# Designing a minibinder against a molybdenum cofactor guanylyltransferase

A cysteine at the start of a helix, flanked by a serine and an arginine, marks this site on a probable molybdenum cofactor guanylyltransferase from Cytophagales. All structures and changes in binding described here were computed, and none was checked by measurement.

Target sequence: MSSIYGLVLAGGKSSRMGQDKGLIDFNGKPQREYIAGLLKKFCDEVYISCKKNSAIPVDLNPLEDRFELEGPMNGILSAFAMNDSVAWITVPVDMPYVDEATIEYLIAHRDITKDAVCFYDSDGENPEPLLAVWESKASPHLLEYYKNGGISCRNFLKQNDILLLKSPDERIHKNINTPEDLRAFQNRNDRK

Starting binder: MELEDMTLEELIKRFKEKTKELKKKAGLGVKFNTLEDVKDYLKDMGFHTPEDQKEGLIELIRRQ

In silico complex, binder last:
Amino acid sequence: MSSIYGLVLAGGKSSRMGQDKGLIDFNGKPQREYIAGLLKKFCDEVYISCKKNSAIPVDLNPLEDRFELEGPMNGILSAFAMNDSVAWITVPVDMPYVDEATIEYLIAHRDITKDAVCFYDSDGENPEPLLAVWESKASPHLLEYYKNGGISCRNFLKQNDILLLKSPDERIHKNINTPEDLRAFQNRNDRK
Amino acid sequence: MELEDMTLEELIKRFKEKTKELKKKAGLGVKFNTLEDVKDYLKDMGFHTPEDQKEGLIELIRRQ
Repeated sequence: MSSIYGLVLAGGKSSRMGQDKGLIDFNGKPQREYIAGLLKKFCDEVYISCKKNSAIPVDLNPLEDRFELEGPMNGILSAFAMNDSVAWITVPVDMPYVDEATIEYLIAHRDITKDAVCFYDSDGENPEPLLAVWESKASPHLLEYYKNGGISCRNFLKQNDILLLKSPDERIHKNINTPEDLRAFQNRNDRK
Repeated sequence: MELEDMTLEELIKRFKEKTKELKKKAGLGVKFNTLEDVKDYLKDMGFHTPEDQKEGLIELIRRQ
């Protein structure tokens, strides 16, 4: 019986958005808090990945980067450095269509014999790397990959034993990177 | 030549060479075996379109 923890991958500043994507209000509150709230429904503990010396309130459970690399893999390595005996479900803040059903679907399809479960990305061939469940057995594999000079979650997943799922909702692949993307999301018609 | 005048492919090659030089110099290895490995990293970083990737690469190269 493996516990599952949640990790919000709070993106850095977007030059075209002019602000921290984790603080943008996509769904009625700052996105990092929205995602954390979704994860709390399924996870024993939930953390927000951040760089050292970030001003994230303690009650949001910041988990600071512990490695020397630029990118979200630092957050995942740092999560495993804190606890490598649990699975970690990761969710990036720039996928605002990800909802409770998405998270429930990923958890329901866990395979503890694999390093991770994730969706195919929109190309239908390669993994969507930051929206995934990372099983505890992936920890030593990811650390070895890092020690050999690897820094890309996507690249890691392409080389390792993972379960790839076809997403039941194609909208989850939509990233928000520009003010136009944000406006389109705010005006969406997915509620009758 | 200004980085802004370079194609995406030229920027990818430039960045890959820059990380190779840093590995030789510092003993720390960010290692990209192929150009596709660089594209994988850029997608991790949130640079999904070719335009985003050009902007991201310019920023990353300038940090060096």

In the starting model, the binder's second helix lay against target residues Glu70 to Pro72 and Ile151 to Lys158. The preceding loop touched the target's Gly149 and Ile151, while the third helix formed salt bridges with its Arg16 and Glu70.

## Asp44Thr

Asp44Thr ranked far lower than the start, which remained the working design. On the binder's second helix, Asp44 had nestled against target Pro72, Ser152 and Cys153, hydrogen bonding to Ser152 and to the backbone of Cys153 and Arg154. The exposed amides at the start of a helix suit a carboxylate, and neutral, branched threonine was probably a poor substitute. The mutant could not be placed reliably on the target.

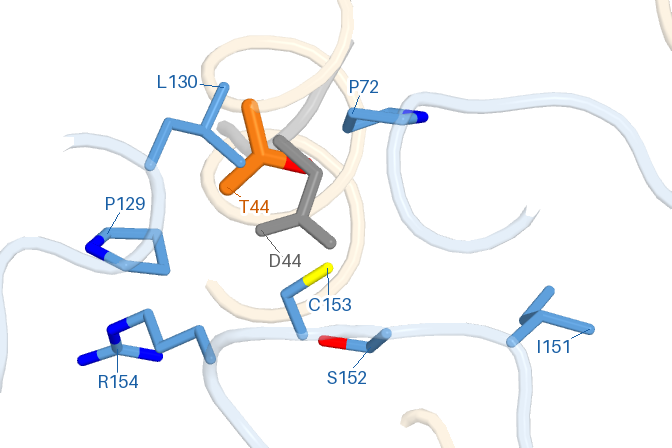
Asp44Thr, with the old side chain in gray, the new one in orange, and target residues including Pro72, Ser152, Cys153 and Arg154 in blue. In every panel, a dashed line is a polar contact in that particular model; only those that persist from model to model count as bonds in the text.

## Asp44Phe

With Asp44Phe, the modelled interface deteriorated sharply, and no dependable binding mode emerged. A phenyl ring cannot take over aspartate's hydrogen bonds, and hydrophobic bulk apparently offered no compensation.

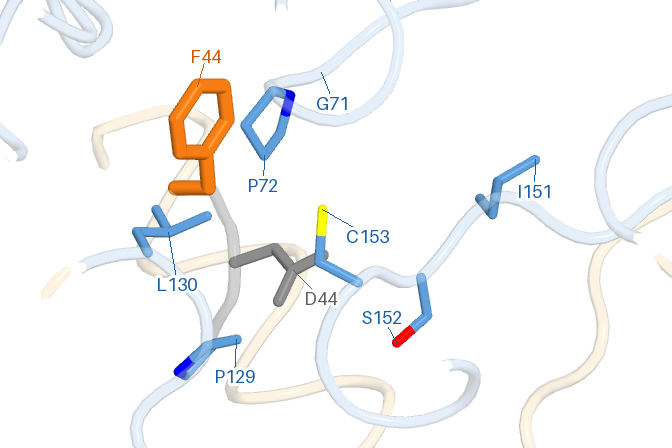
Asp44Phe beside target Pro72, Pro129, Leu130 and Cys153.

## Gln64Asn

Gln64Asn ranked about level with the working design and was not kept. Neither amide made a lasting target contact from the binder's C-terminus. Elsewhere, binder Glu59 gained a hydrogen bond to target Ser15, without evident benefit.

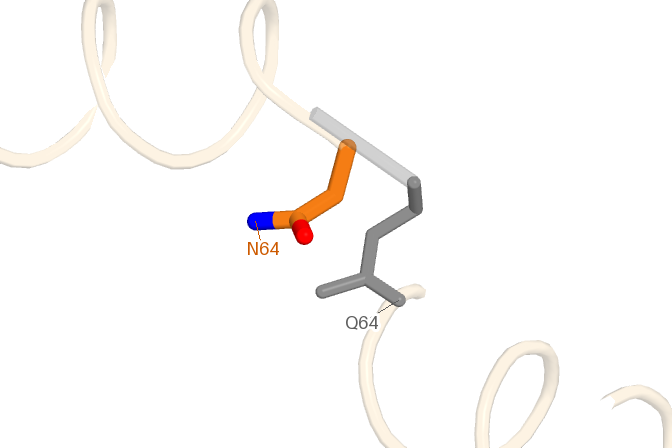
Gln64Asn, with no target residue near enough to draw.

## Asp37Glu

Asp37Glu left the ranking essentially unchanged and was set aside. On the second helix, aspartate's hydrogen bond to target Asn155 gave way to simple packing against that residue, and binder Phe47 came to rest on target Arg16. That hydrogen bond therefore seemed replaceable.

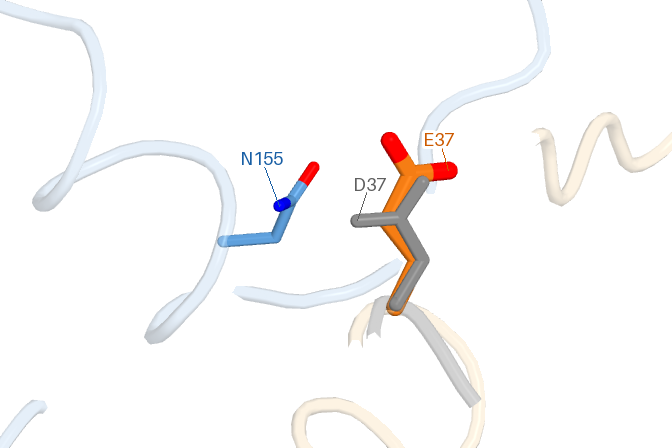
Asp37Glu next to target Asn155.

## Asp44Lys + Asp52Met

The Asp44Lys + Asp52Met mutant ranked far lower and had no trustworthy placement. Lysine brought a positive charge to a position facing the target's backbone amides and Arg154, while methionine removed a third-helix acid that had paired with target Arg16. Either could have hurt, although losing Asp44 had already been enough in other mutants.

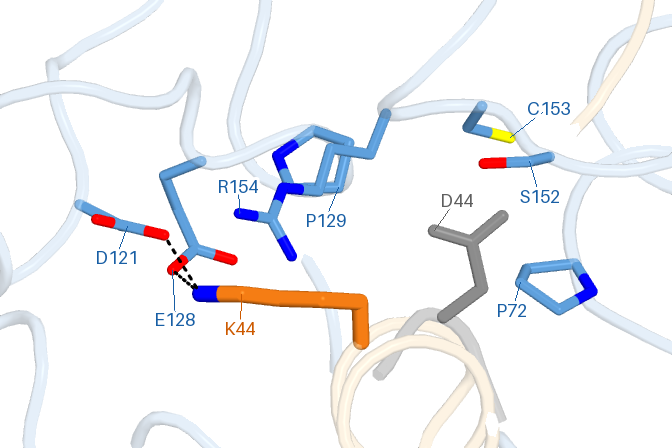
The Asp44Lys mutation near target Asp121, Glu128, Cys153 and Arg154.

## Asp40Thr

Asp40Thr made the modelled interface deteriorate severely. One turn from Asp44, binder Asp40 had formed salt bridges with target Arg154 and Lys158 and a hydrogen bond with Asn155. The mutant's position on the target was uncertain, plausibly because threonine offered this basic patch no countercharge.

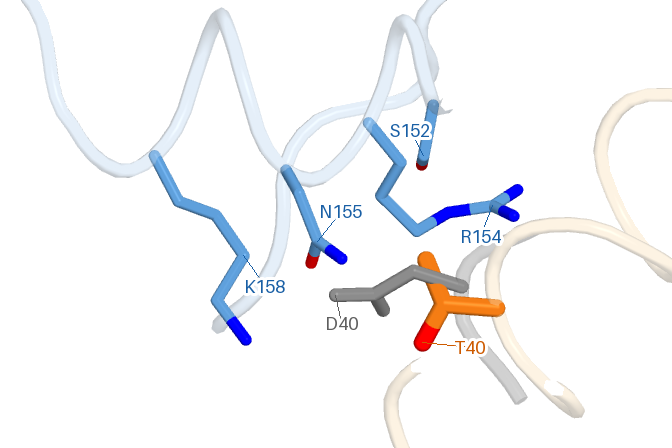
Asp40Thr with target Ser152, Arg154, Asn155 and Lys158.

## Asp44Ser + Glu55Val

Together, Asp44Ser + Glu55Val ranked far below the working design, and the complex was poorly defined. Serine is polar but lacks aspartate's reach and charge, and valine could not preserve the salt bridge from the binder's third helix to target Arg16. Their separate costs were not resolved.

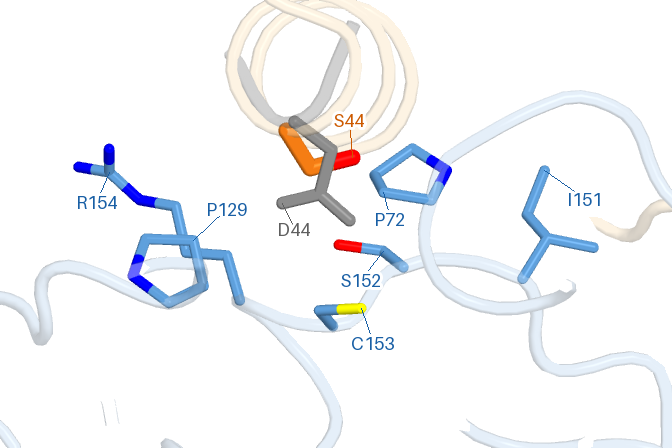
The Asp44Ser mutation facing target Pro72, Ser152, Cys153 and Arg154.

## Asp44Gly

Asp44Gly also ranked far lower. Glycine only grazed target Pro72 and Leu130, and the aspartate's hydrogen bonds were gone. In the binder's loop, Val30 and Lys31 let go of target Ile151 and Gly149, respectively, suggesting that Asp44 helped seat more than its own helix. New packing between binder Leu60 and target Glu70 did not make up the loss.

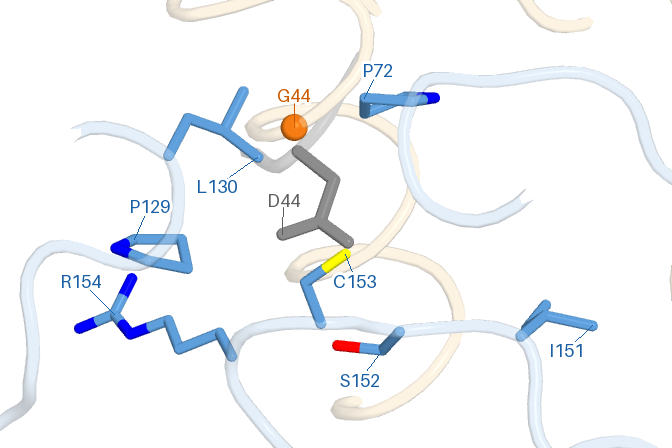
Asp44Gly among target Pro72, Leu130, Ser152 and Cys153.

## Asp40Glu + Asp44Tyr

The modelled interface deteriorated greatly with Asp40Glu + Asp44Tyr, leaving no credible arrangement to inspect. Glutamate kept the charge that had faced target Arg154 and Lys158, whereas tyrosine removed the carboxylate beside target Cys153. Tyrosine was the likelier culprit, but Asp40Glu was never tested alone.

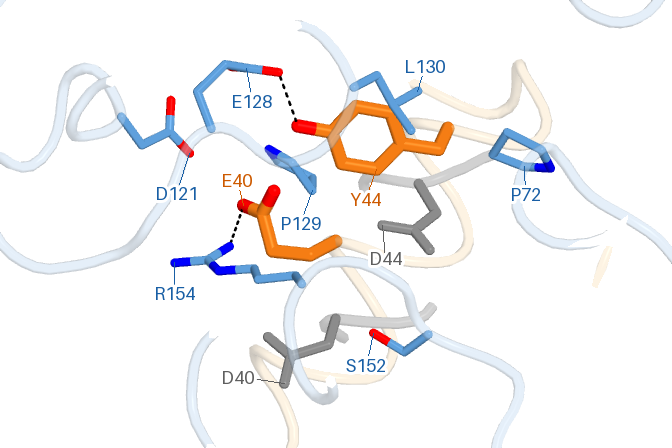
Asp40Glu + Asp44Tyr near target Pro72, Glu128, Ser152 and Arg154.

## Asp44Asn

Asp44Asn ranked far lower, again without a reliable placement. This was telling, because asparagine has nearly aspartate's shape but trades an oxygen for a hydrogen bond donor and loses the charge. The start of the target helix appeared to need the carboxylate itself.

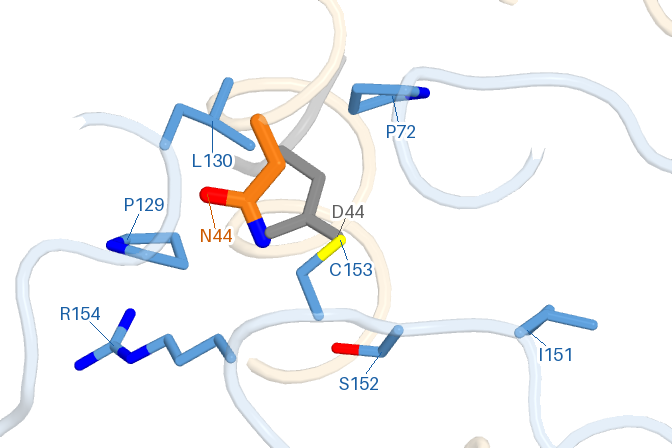
Asp44Asn beside target Ser152, Cys153 and Arg154.

## Asp44Ser + His48Lys

Asp44Ser + His48Lys fell far down the ranking, and its binding mode was unsettled. Besides removing Asp44, it replaced a binder loop histidine that had touched and hydrogen bonded to target Asn175. Lysine's own effect could not be read against that background.

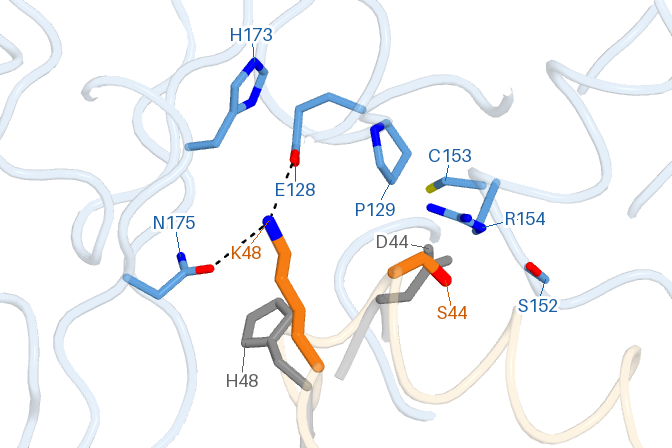
Asp44Ser + His48Lys with target Ser152, Cys153, His173 and Asn175.

## Ala26Glu + Leu60Met

With Ala26Glu + Leu60Met, the modelled interface improved, and this mutant became the working design. Neither position, on the first and third helices respectively, held a steady target contact before or after. Binder His48 gained a hydrogen bond to target Asp94, but the contacts did not clearly explain the improvement, and neither mutation could be credited alone.

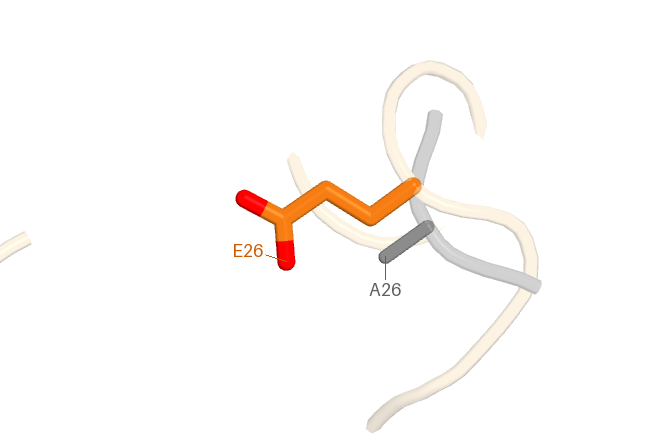
The Ala26Glu mutation, with no target residue close enough to show.

## Asp37Asn

Asp37Asn ranked far higher and was carried forward into the working design. Where aspartate had hydrogen bonded to target Asn155, asparagine bonded to target Tyr145 and the backbone of Gly149 and Ile151, and lay against Gly150. An amide can donate hydrogen bonds to backbone carbonyls, which may explain why it achieved what neither aspartate nor glutamate had.

The binder also shifted. Its Val30 and Lys31 released target Ile151 and Gly149, while its Lys23 met Gly149 and hydrogen bonded to the backbone of target Tyr146. Binder Gly29 gained a backbone hydrogen bond with target Lys147.

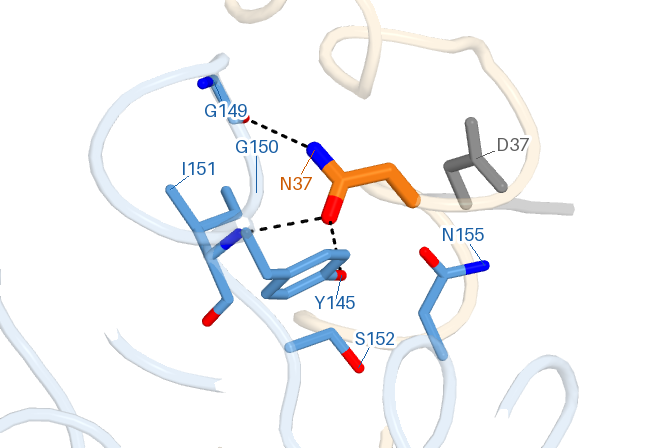
Asp37Asn among target Tyr145, Gly149, Gly150, Ile151 and Asn155.

## His48Glu

His48Glu ranked about the same as the new working design and was not adopted. By now the loop histidine only brushed target Asn175 and Asn177, and glutamate brushed just Asn177, so little seemed at stake there. A backbone hydrogen bond between binder Gly29 and target Gly149 disappeared at no apparent cost.

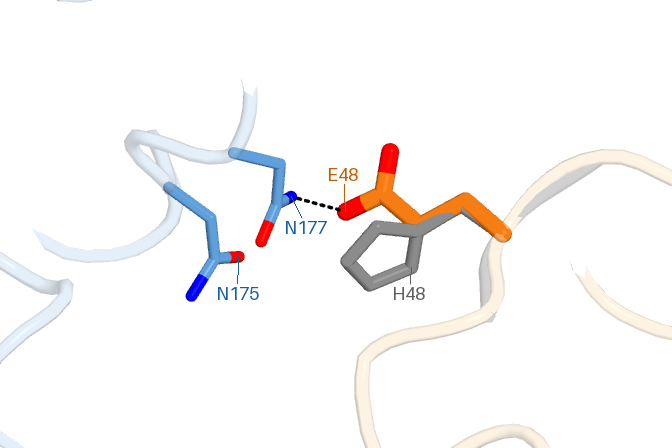
His48Glu near target Asn175 and Asn177.

## Thr19Val + Asp52Glu

The modelled interface held steady with Thr19Val + Asp52Glu, so the working design stood. On the first helix, valine leaned on target Ile151, where threonine had made no lasting contact. Binder Glu52 stayed against target Arg16 but lost the salt bridge. These effects may have cancelled, or both may have been small.

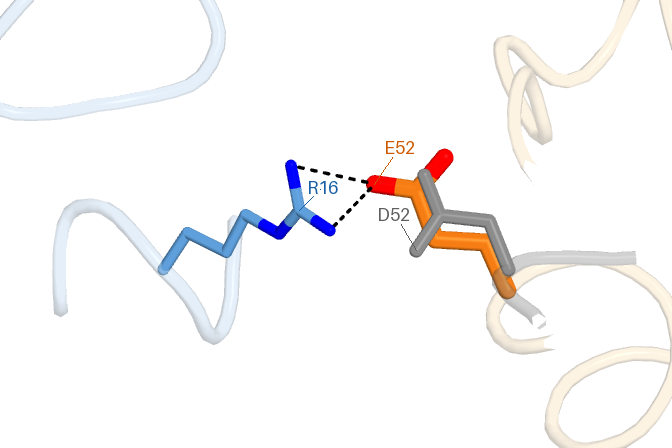
The Asp52Glu mutation beside target Arg16.

## Pro50Glu + Asp52Glu

Pro50Glu + Asp52Glu made no appreciable difference to the ranking and was not retained. Position 50, on the binder's third helix, had no steady target contact with either side chain. This time Glu52 kept both the packing and the salt bridge with target Arg16, suggesting that either acid could serve. Binder Gly29 lost its backbone hydrogen bond to target Gly149.

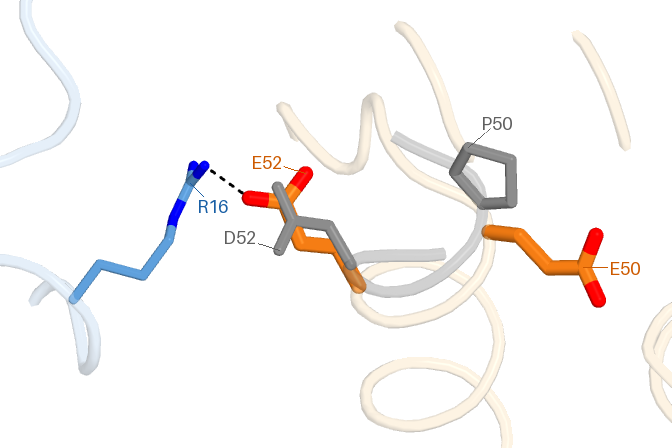
Pro50Glu + Asp52Glu with target Arg16.

## Ala26Glu + Asp37Asn + Leu60Met

The best design combined Ala26Glu + Asp37Asn + Leu60Met. It ranked far higher than the start, and its interface was predicted with confidence.

Final binder: MELEDMTLEELIKRFKEKTKELKKKEGLGVKFNTLENVKDYLKDMGFHTPEDQKEGLIEMIRRQ

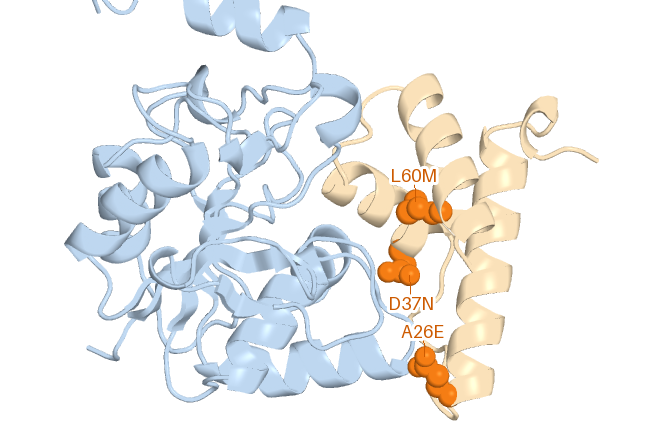
The whole final complex, with the target in pale blue, the binder in pale orange, and the Ala26Glu, Asp37Asn and Leu60Met side chains as orange spheres.

The predictions favored an interface carried by the binder's second helix. It needed aspartate at 44 against target Ser152 and the Cys153 and Arg154 backbone, and aspartate at 40 facing target Arg154, Asn155 and Lys158. At 37, asparagine was preferred to either acid for engaging the target's glycine-rich loop. Binder Tyr41 and Met45 supplied packing around target Glu70, joined in the final model by Met60 and a salt bridge from Arg63, although positions 41, 45 and 63 were never varied. Acids at binder positions 52 and 55 paired with target Arg16.

The models tolerated the tested changes at binder positions 19, 50 and 64, as well as glutamate at 48 or 52. What they argued against was threonine at 40 and, above all, giving up the carboxylate at 44, whether for a small, aromatic, basic or similarly shaped neutral residue.